Researcher: A helical tyrosine marks this site on y4dJ, an uncharacterized HTH-type transcriptional regulator from Sinorhizobium fredii. The binder is an antibody Fv, numbered sequentially along each chain.

The target: MDMRKLVGSNFARLRREKGLTQEEVEARSGFSQQYLSSLERGRRNPTVITLYELAQALGVSHVELVTPTDETPFGTR

The starting binder: VH: QVQLQESGPGLVKPSQTLSLTCSFSGFSLSTFIYNAGWIRQPSGKGLEWLAYIGWKDRKRYNPSLKSRLTISKDTSKNQVSLKITSVTAADTAVYFCARTRPNYFDYWGQGTLVTVSS VL: DIQMTQSTSSLSASVGDRVTITCRASQRINDFLAWYQQKPGKAVKLLIYYADKLQSGVPSRFSGSGSGTDYTLTISSLQQEDFATYFCQQDLSTPWTFGQGTKLEIK

Folding the sequences together gives this model.
């Protein structure tokens, strides 16, 4: 499991679910669009503190950023 | 217990620089979770966000006042300061400091009135 | 800039009443909205964040609702201490902007 790709894909998914563009996340948080783009492509290895800040920028728990996307609720699949 | 206390000059003459300080207790400004900002309220009017300073001294300013505003943080004193240059009567207001997480203000000071008058 | 409008500048109500206060954004804000209470001589108090999340220590008679551009603060049974001015704030993007306030007065 590549944790950077996991975090990046989760960030992109959660950002879109919140209806946020990378530009809007930059405006909310101060993370540059360049940083966010690299993060979403799995090219950043954020510290634990940065991971928490990224989650706060989206209004989600940092746990959601590290949860594998393949988890299936009971009774589906 | 989280407390914020504004300190300001009370009265400032037009064209001078207004300086404000906010002292924090009950938490540390050196933690990554908590940031600080300034909001003002002219008499009988709404709230206007002025500035924000975050972790690693990331600063944001209201664009309508950006050229006149400077926010700074002194973590050793647990204080945040705001300067507004070239003040006019339009800068007369109650000035609040507040803690942010990161974009809403979860604790506020009581405010300090600043009057700009000759 | 996102403009926040509270169309009602004041409301009169009695203790025990259910009160609603509305707030409209000039564009979508995707639930990035907070509500504040302001009383004379006291620090401003956060009530609601992310449109419907109750801040710790705020009584459960306060609730938030809405989506998109239209949001509501509700006080289910008004208490004496609830007579105050209420502001909404969008926290989607800078500059962070506030509604002009709704003053809740004793009828």
């Amino acid at each position: 499991m590549d944790m950077r790709k996991l975090v990046g894909s989760n960030f992109a998914r959660l950002r879109r679910e919140k209806g946020l563009t990378q530009e809007e996340v930059e405006a909310r948080s101060g993370f540059s669009q360049q940083y966010l783009s690299s993060l979403e492509r799995g090219r950043r290895n954020p510290t634990v503190i940065t991971l928490y800040e990224l989650a706060q920028a989206l209004g989600v728990s940092h746990v959601e950023l590290v949860t594998p996307t393949d988890e299936t609720p009971f009774g589906t699949r | 217990q989280v407390q914020l206390q504004e300190s300001g000059p009370g009265l400032v003459k037009p064209s001078q620089t207004l300086s404000l300080t906010c002292s924090f207790s009950g938490f540390s400004l050196s933690t990554f979770i908590y940031n600080a900002g300034w909001i003002r309220q002219p008499s009988g009017k709404g709230l206007e966000w002025l500035a924000y300073i975050g972790w690693k001294d990331r600063k944001r300013y209201n664009p309508s006042l950006k050229s006149r505003l400077t926010i700074s943080k002194d973590t050793s004193k647990n204080q945040v300061s705001l300067k507004i240059t070239s003040v006019t009567a339009a800068d007369t207001a109650v000035y609040f400091c507040a803690r942010t997480r990161p974009n809403y203000f979860d604790y506020w000071g009581q405010g300090t009135l600043v009057t700009v008058s000759s | 800039d996102i403009q926040m409008t509270q169309s009602t500048s004041s409301l009169s109500a009695s203790v025990g009443d259910r009160v609603t206060i509305t707030c409209r954004a000039s564009q979508r804000i995707n639930d990035f909205l907070a509500w504040y209470q302001q009383k004379p001589g006291k620090a401003v108090k956060l009530l609601i964040y992310y449109a419907d999340k109750l801040q710790s220590g705020v009584p459960s008679r306060f609730s938030g609702s809405g989506s998109g551009t239209d949001y509501t603060l509700t006080i289910s049974s008004l208490q004496q201490e609830d007579f105050a001015t209420y502001f909404c704030q969008q926290d989607l993007s800078t500059p962070w902007t506030f509604g002009q306030g709704t003053k809740l007065e004793i009828k």

Modeller: Every structure and binding effect here is computed, not measured. Binder residues carry a heavy-chain or light-chain label; all others are the target's.

Researcher: Does it bind better with proline in place of heavy-chain Ile33 and asparagine in place of heavy-chain Arg101?

Modeller: No, predicted binding is worse. The isoleucine rests against that tyrosine, target Tyr52, and the arginine hydrogen-bonds to it. The candidate cannot be placed reliably, so its contacts offer no explanation.

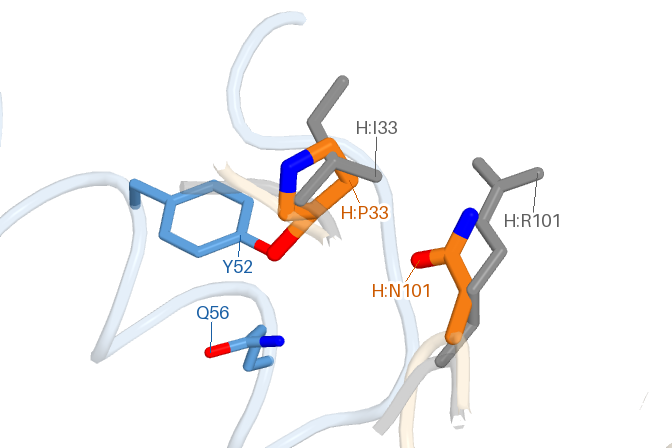
Heavy-chain Pro33 and Asn101 with target Tyr52 and Gln56, showing old side chains in gray, new in orange and target residues in blue. In every panel, a dashed line is a polar contact in that particular model; a bond that most other predictions lack is treated as absent in the text.

Researcher: How do you rate tyrosine in place of heavy-chain Trp55 and methionine in place of light-chain Leu92?

Modeller: Positive for predicted affinity; both enter the parent sequence. The smaller ring keeps Ile49 but loses Glu53. Flexible methionine settles against Leu20 and Glu24, which leucine only grazes, perhaps improving the fit.

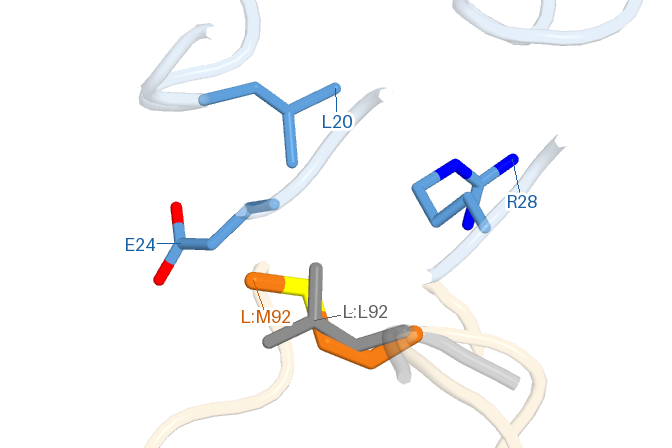
Light-chain Met92 with target Leu20, Glu24 and Arg28.

Researcher: Does complementarity improve with asparagine and serine in place of heavy-chain Arg101 and Pro102, plus lysine and tyrosine in place of light-chain Asn30 and Ser93?

Modeller: Yes, modelled binding improves, and all four stay. The new asparagine's backbone hydrogen-bonds to Tyr52, whereas arginine in this parent just brushes Gln56. Serine gives up proline's packing on Gln56. Lysine drops a bond to Lys18's backbone, keeps Gln-free contact through Gly19's backbone, and takes over a Glu24 salt bridge from light-chain Arg28. Tyrosine covers target Ala27 and Arg28. No single edit can take the credit.

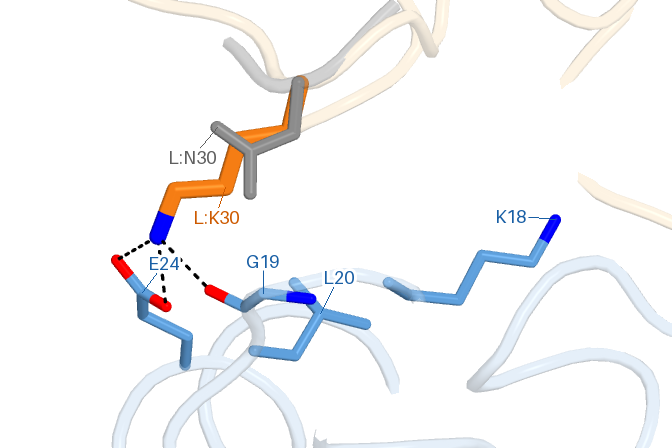
Light-chain Lys30 with target Lys18, Gly19, Leu20 and Glu24.

Researcher: Is proline in place of heavy-chain Ile33 neutral by itself?

Modeller: No, it is predicted to help, and is kept. Both residues lie against Tyr52, but heavy-chain Asn101 gains a hydrogen bond there, and light-chain packing extends at Leu20 and Gly59. Proline's rigidity may steady the loop in this setting.

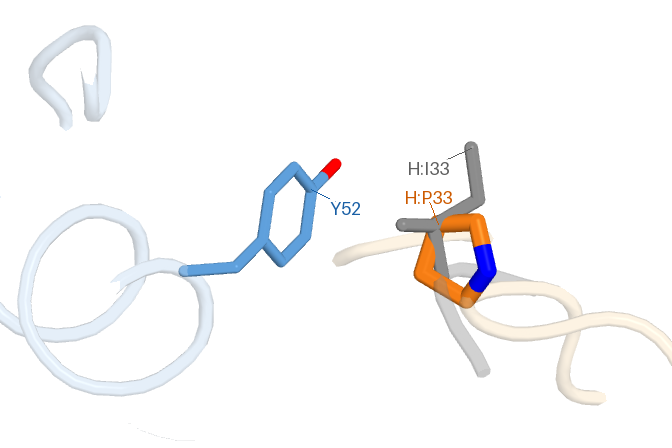
Heavy-chain Pro33 with target Tyr52.

Researcher: Is binding better with glutamate in place of heavy-chain Phe32 and histidine in place of light-chain Tyr50?

Modeller: No, it is computed to be worse. Glutamate abandons phenylalanine's packing against Ile49, Tyr52 and Glu53. Histidine still meets Gly59 but lacks tyrosine's hydrogen bond to Gln56. Either loss could matter.

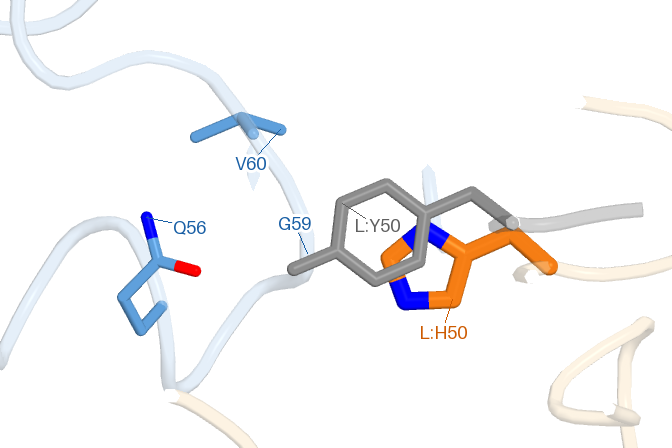
Light-chain His50 with target Gln56, Gly59 and Val60.

Researcher: Rate tyrosine in place of both heavy-chain Phe32 and light-chain Met92.

Modeller: Strongly negative, by prediction. The heavy-chain tyrosine finds no lasting contact despite keeping a ring. The light-chain one hydrogen-bonds to Glu24 but sacrifices methionine's Leu20 packing and backbone bond to Arg28, possibly a poor exchange.

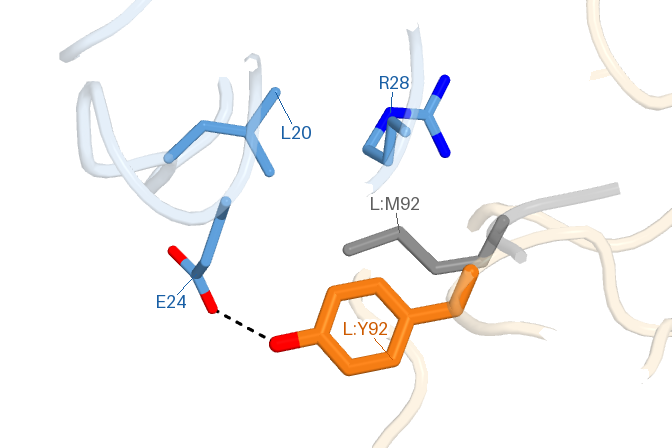
Light-chain Tyr92 with target Leu20, Glu24 and Arg28.

Researcher: Does the fit improve with lysine and glutamine in place of heavy-chain Phe32 and Asn101, plus tyrosine and glutamine in place of light-chain Phe32 and Met92?

Modeller: No, predicted binding worsens greatly. The old residues engage both the Tyr52 and the Leu20–Arg28 patches. Making three hydrophobic side chains more polar may undermine both, but without a trustworthy pose the cause stays open.

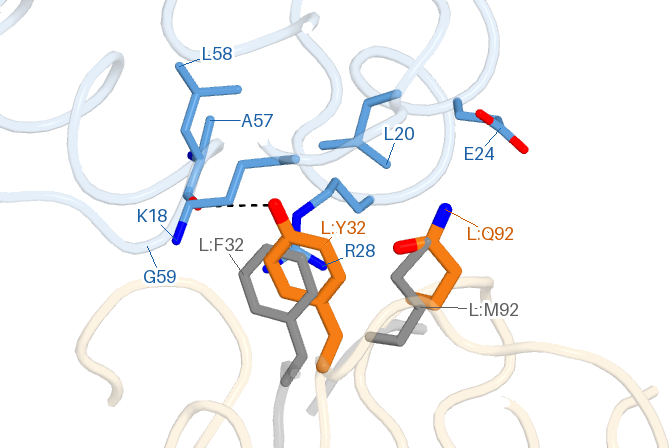
Light-chain Tyr32 and Gln92 with target residues including Leu20, Arg28, Leu58 and Gly59.

Researcher: Are asparagine and isoleucine in place of light-chain Lys30 and Asp91 neutral?

Modeller: No, they are predicted to be very detrimental. Hydrogen bonds to the Gly19 backbone and to Arg28 survive, but these uncharged replacements lose the salt bridges to Glu24 and Arg28.

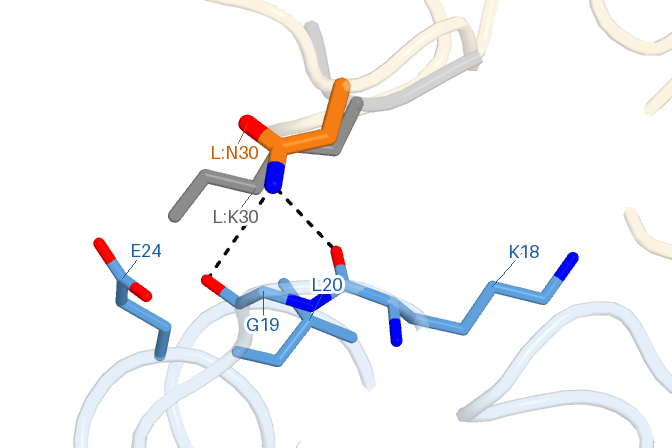
Light-chain Asn30 with target Lys18, Gly19, Leu20 and Glu24.

Researcher: Does it bind better with only asparagine in place of light-chain Lys30?

Modeller: No, modelled binding is worse. Asparagine bonds to the Lys18 and Gly19 backbones but gives up Leu20 and Glu24, although light-chain Arg28 recovers that salt bridge. The milder decline suggests that replacing light-chain Asp91 adds harm in the previous candidate.

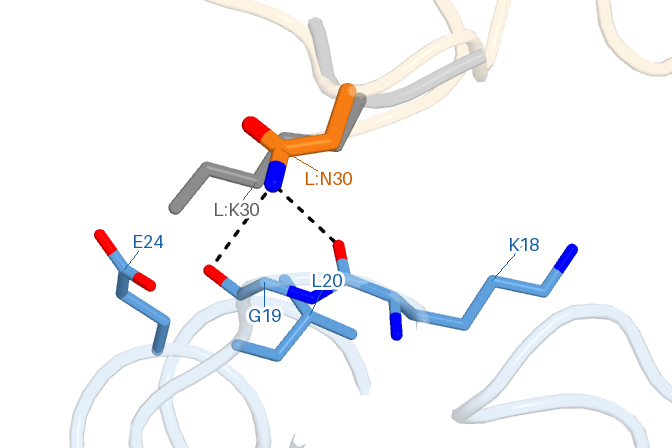
Asparagine in place of light-chain Lys30, with target Lys18, Gly19, Leu20 and Glu24.

Researcher: How would you rate asparagine in place of heavy-chain Arg58 and threonine in place of light-chain Tyr50?

Modeller: Roughly null for predicted affinity, so the parent sequence stands. Arginine's Glu53 salt bridge goes, as do tyrosine's Gln56 bond and close contact with Gly59. Heavy-chain Lys56 pairs with Glu53 instead, perhaps compensating.

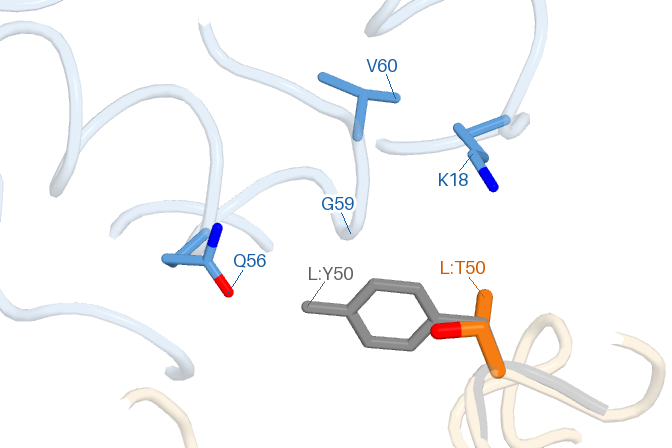
Light-chain Thr50 with target Lys18, Gln56, Gly59 and Val60.

Researcher: Do aspartate and glycine in place of heavy-chain Asn35 and Lys56 improve complementarity?

Modeller: Yes, computed binding improves, and both carry forward. Neither old residue holds the target steadily. Aspartate, a good hydrogen-bond acceptor, now bonds and nestles against Tyr52, while glycine skims Ile49 and Glu53. Heavy-chain Pro33 adds a backbone bond to Tyr52 as heavy-chain Phe32 leaves Ile49 and Tyr52, suggesting a more polar grip.

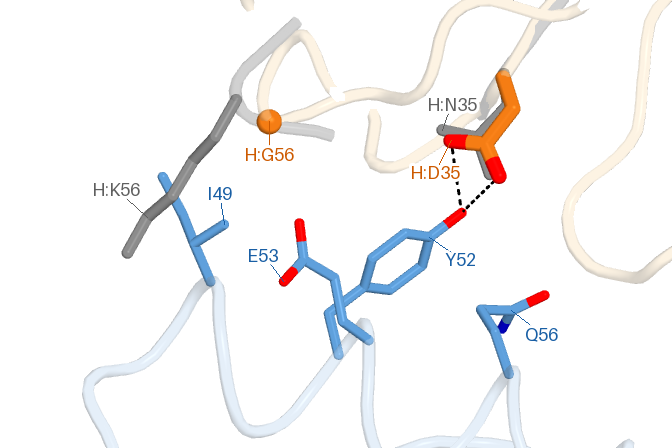
Heavy-chain Asp35 and Gly56 with target Ile49, Tyr52, Glu53 and Gln56.

Researcher: Is it neutral to put arginine in place of heavy-chain Asn101 and asparagine in place of light-chain Lys30?

Modeller: Yes, about neutral in the predictions; neither is kept. Arginine trades a backbone bond to Gln56 for packing against Tyr52. The Glu24 salt bridge again passes to light-chain Arg28. New heavy-chain packing may offset the lysine's loss.

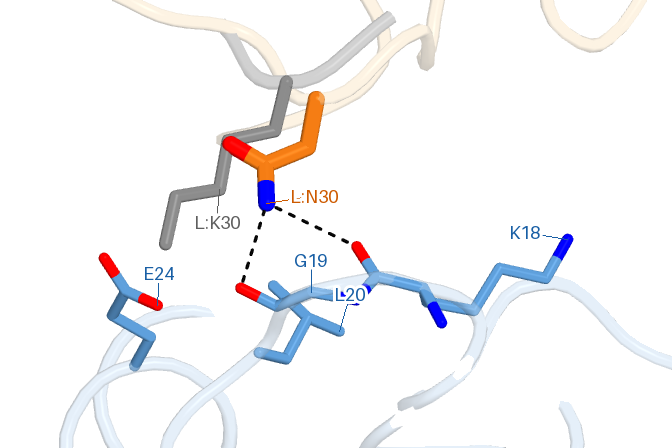
Light-chain Asn30 with target Lys18, Gly19, Leu20 and Glu24.

Researcher: Is binding better with threonine in place of heavy-chain Lys59 and asparagine in place of light-chain Asp31?

Modeller: Yes, slightly, as modelled, and both join the parent sequence. Neither position has a stable target contact before or after, so contacts don't explain the gain.

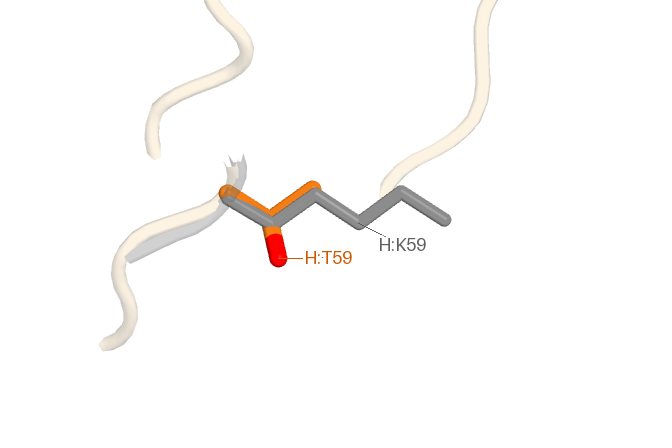
Heavy-chain Thr59, with no target residue near enough to draw.

Researcher: Rate glycine, asparagine, lysine and arginine in place of heavy-chain Pro33, Asp35, Gly56 and Asn101, respectively.

Modeller: Strongly negative for expected affinity. Glycine loses proline's hold on Tyr52, asparagine loses aspartate's bonds to Tyr52 and Gln56, and lysine finds no steady partner. Arginine bonds to both those residues and heavy-chain Phe32 regains its packing, but apparently that cannot compensate.

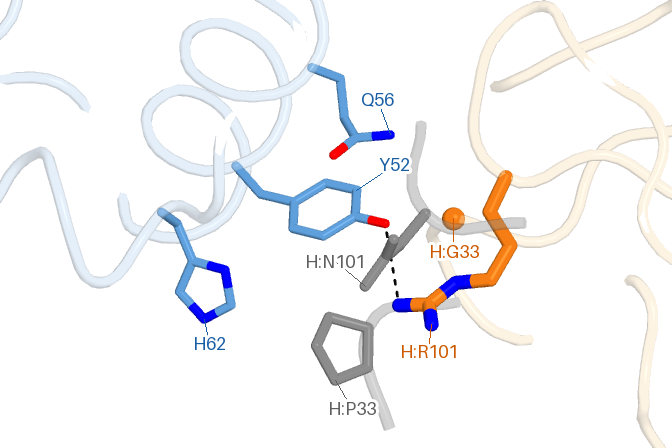
Heavy-chain Arg101 and Gly33 with target Tyr52, Gln56 and His62.

Researcher: Does the interface improve with arginine in place of heavy-chain Asn101 and serine in place of light-chain Tyr93?

Modeller: No, predicted binding worsens sharply. Arginine, like the asparagine, makes only glancing contacts, while little serine cannot cover Ala27 and Arg28 as tyrosine does. Light-chain Met92 also loses Leu20. The missing ring is the likelier cause, though no candidate isolates it.

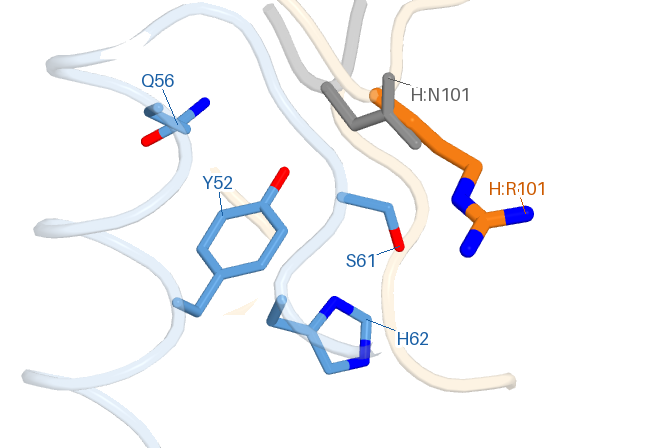
Heavy-chain Arg101 with target Tyr52, Gln56, Ser61 and His62.

Researcher: Which design is best overall?

Modeller: The parent sequence that gains heavy-chain Thr59 and light-chain Asn31. It has a confidently modelled interface and is predicted to bind far better than the start.

Its sequence: VH: QVQLQESGPGLVKPSQTLSLTCSFSGFSLSTFPYDAGWIRQPSGKGLEWLAYIGYGDRTRYNPSLKSRLTISKDTSKNQVSLKITSVTAADTAVYFCARTNSNYFDYWGQGTLVTVSS VL: DIQMTQSTSSLSASVGDRVTITCRASQRIKNFLAWYQQKPGKAVKLLIYYADKLQSGVPSRFSGSGSGTDYTLTISSLQQEDFATYFCQQDMYTPWTFGQGTKLEIK

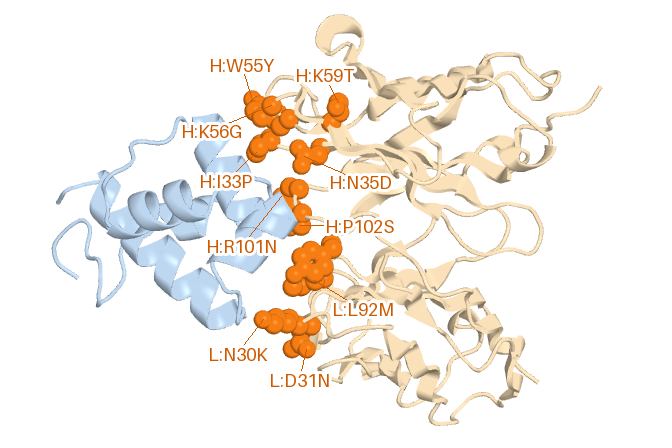
The final complex, with the target pale blue, the binder pale orange and side chains that differ from the start as orange spheres.

Researcher: What does this target want from a binder?

Modeller: The predictions favor holding two patches. At target Tyr52 and Gln56, they favor rigid heavy-chain Pro33 and the acceptor heavy-chain Asp35, with heavy-chain Tyr52 also bonding to Gln56. Around target Leu20, Ala27 and Arg28, they favor aromatic light-chain Phe32 and Tyr93 beside flexible, hydrophobic light-chain Met92. Complementary charges border that packing: light-chain Lys30 for Glu24, and light-chain Asp91 near Arg28, though only its backbone bond remains in the final model. Heavy-chain Arg58 and Arg60 add bonds to the target's backbone.

They disfavor removing those light-chain charges, shrinking light-chain Tyr93, or putting polar residues at heavy-chain 32 and light-chain 92, though most of that evidence comes from combined edits.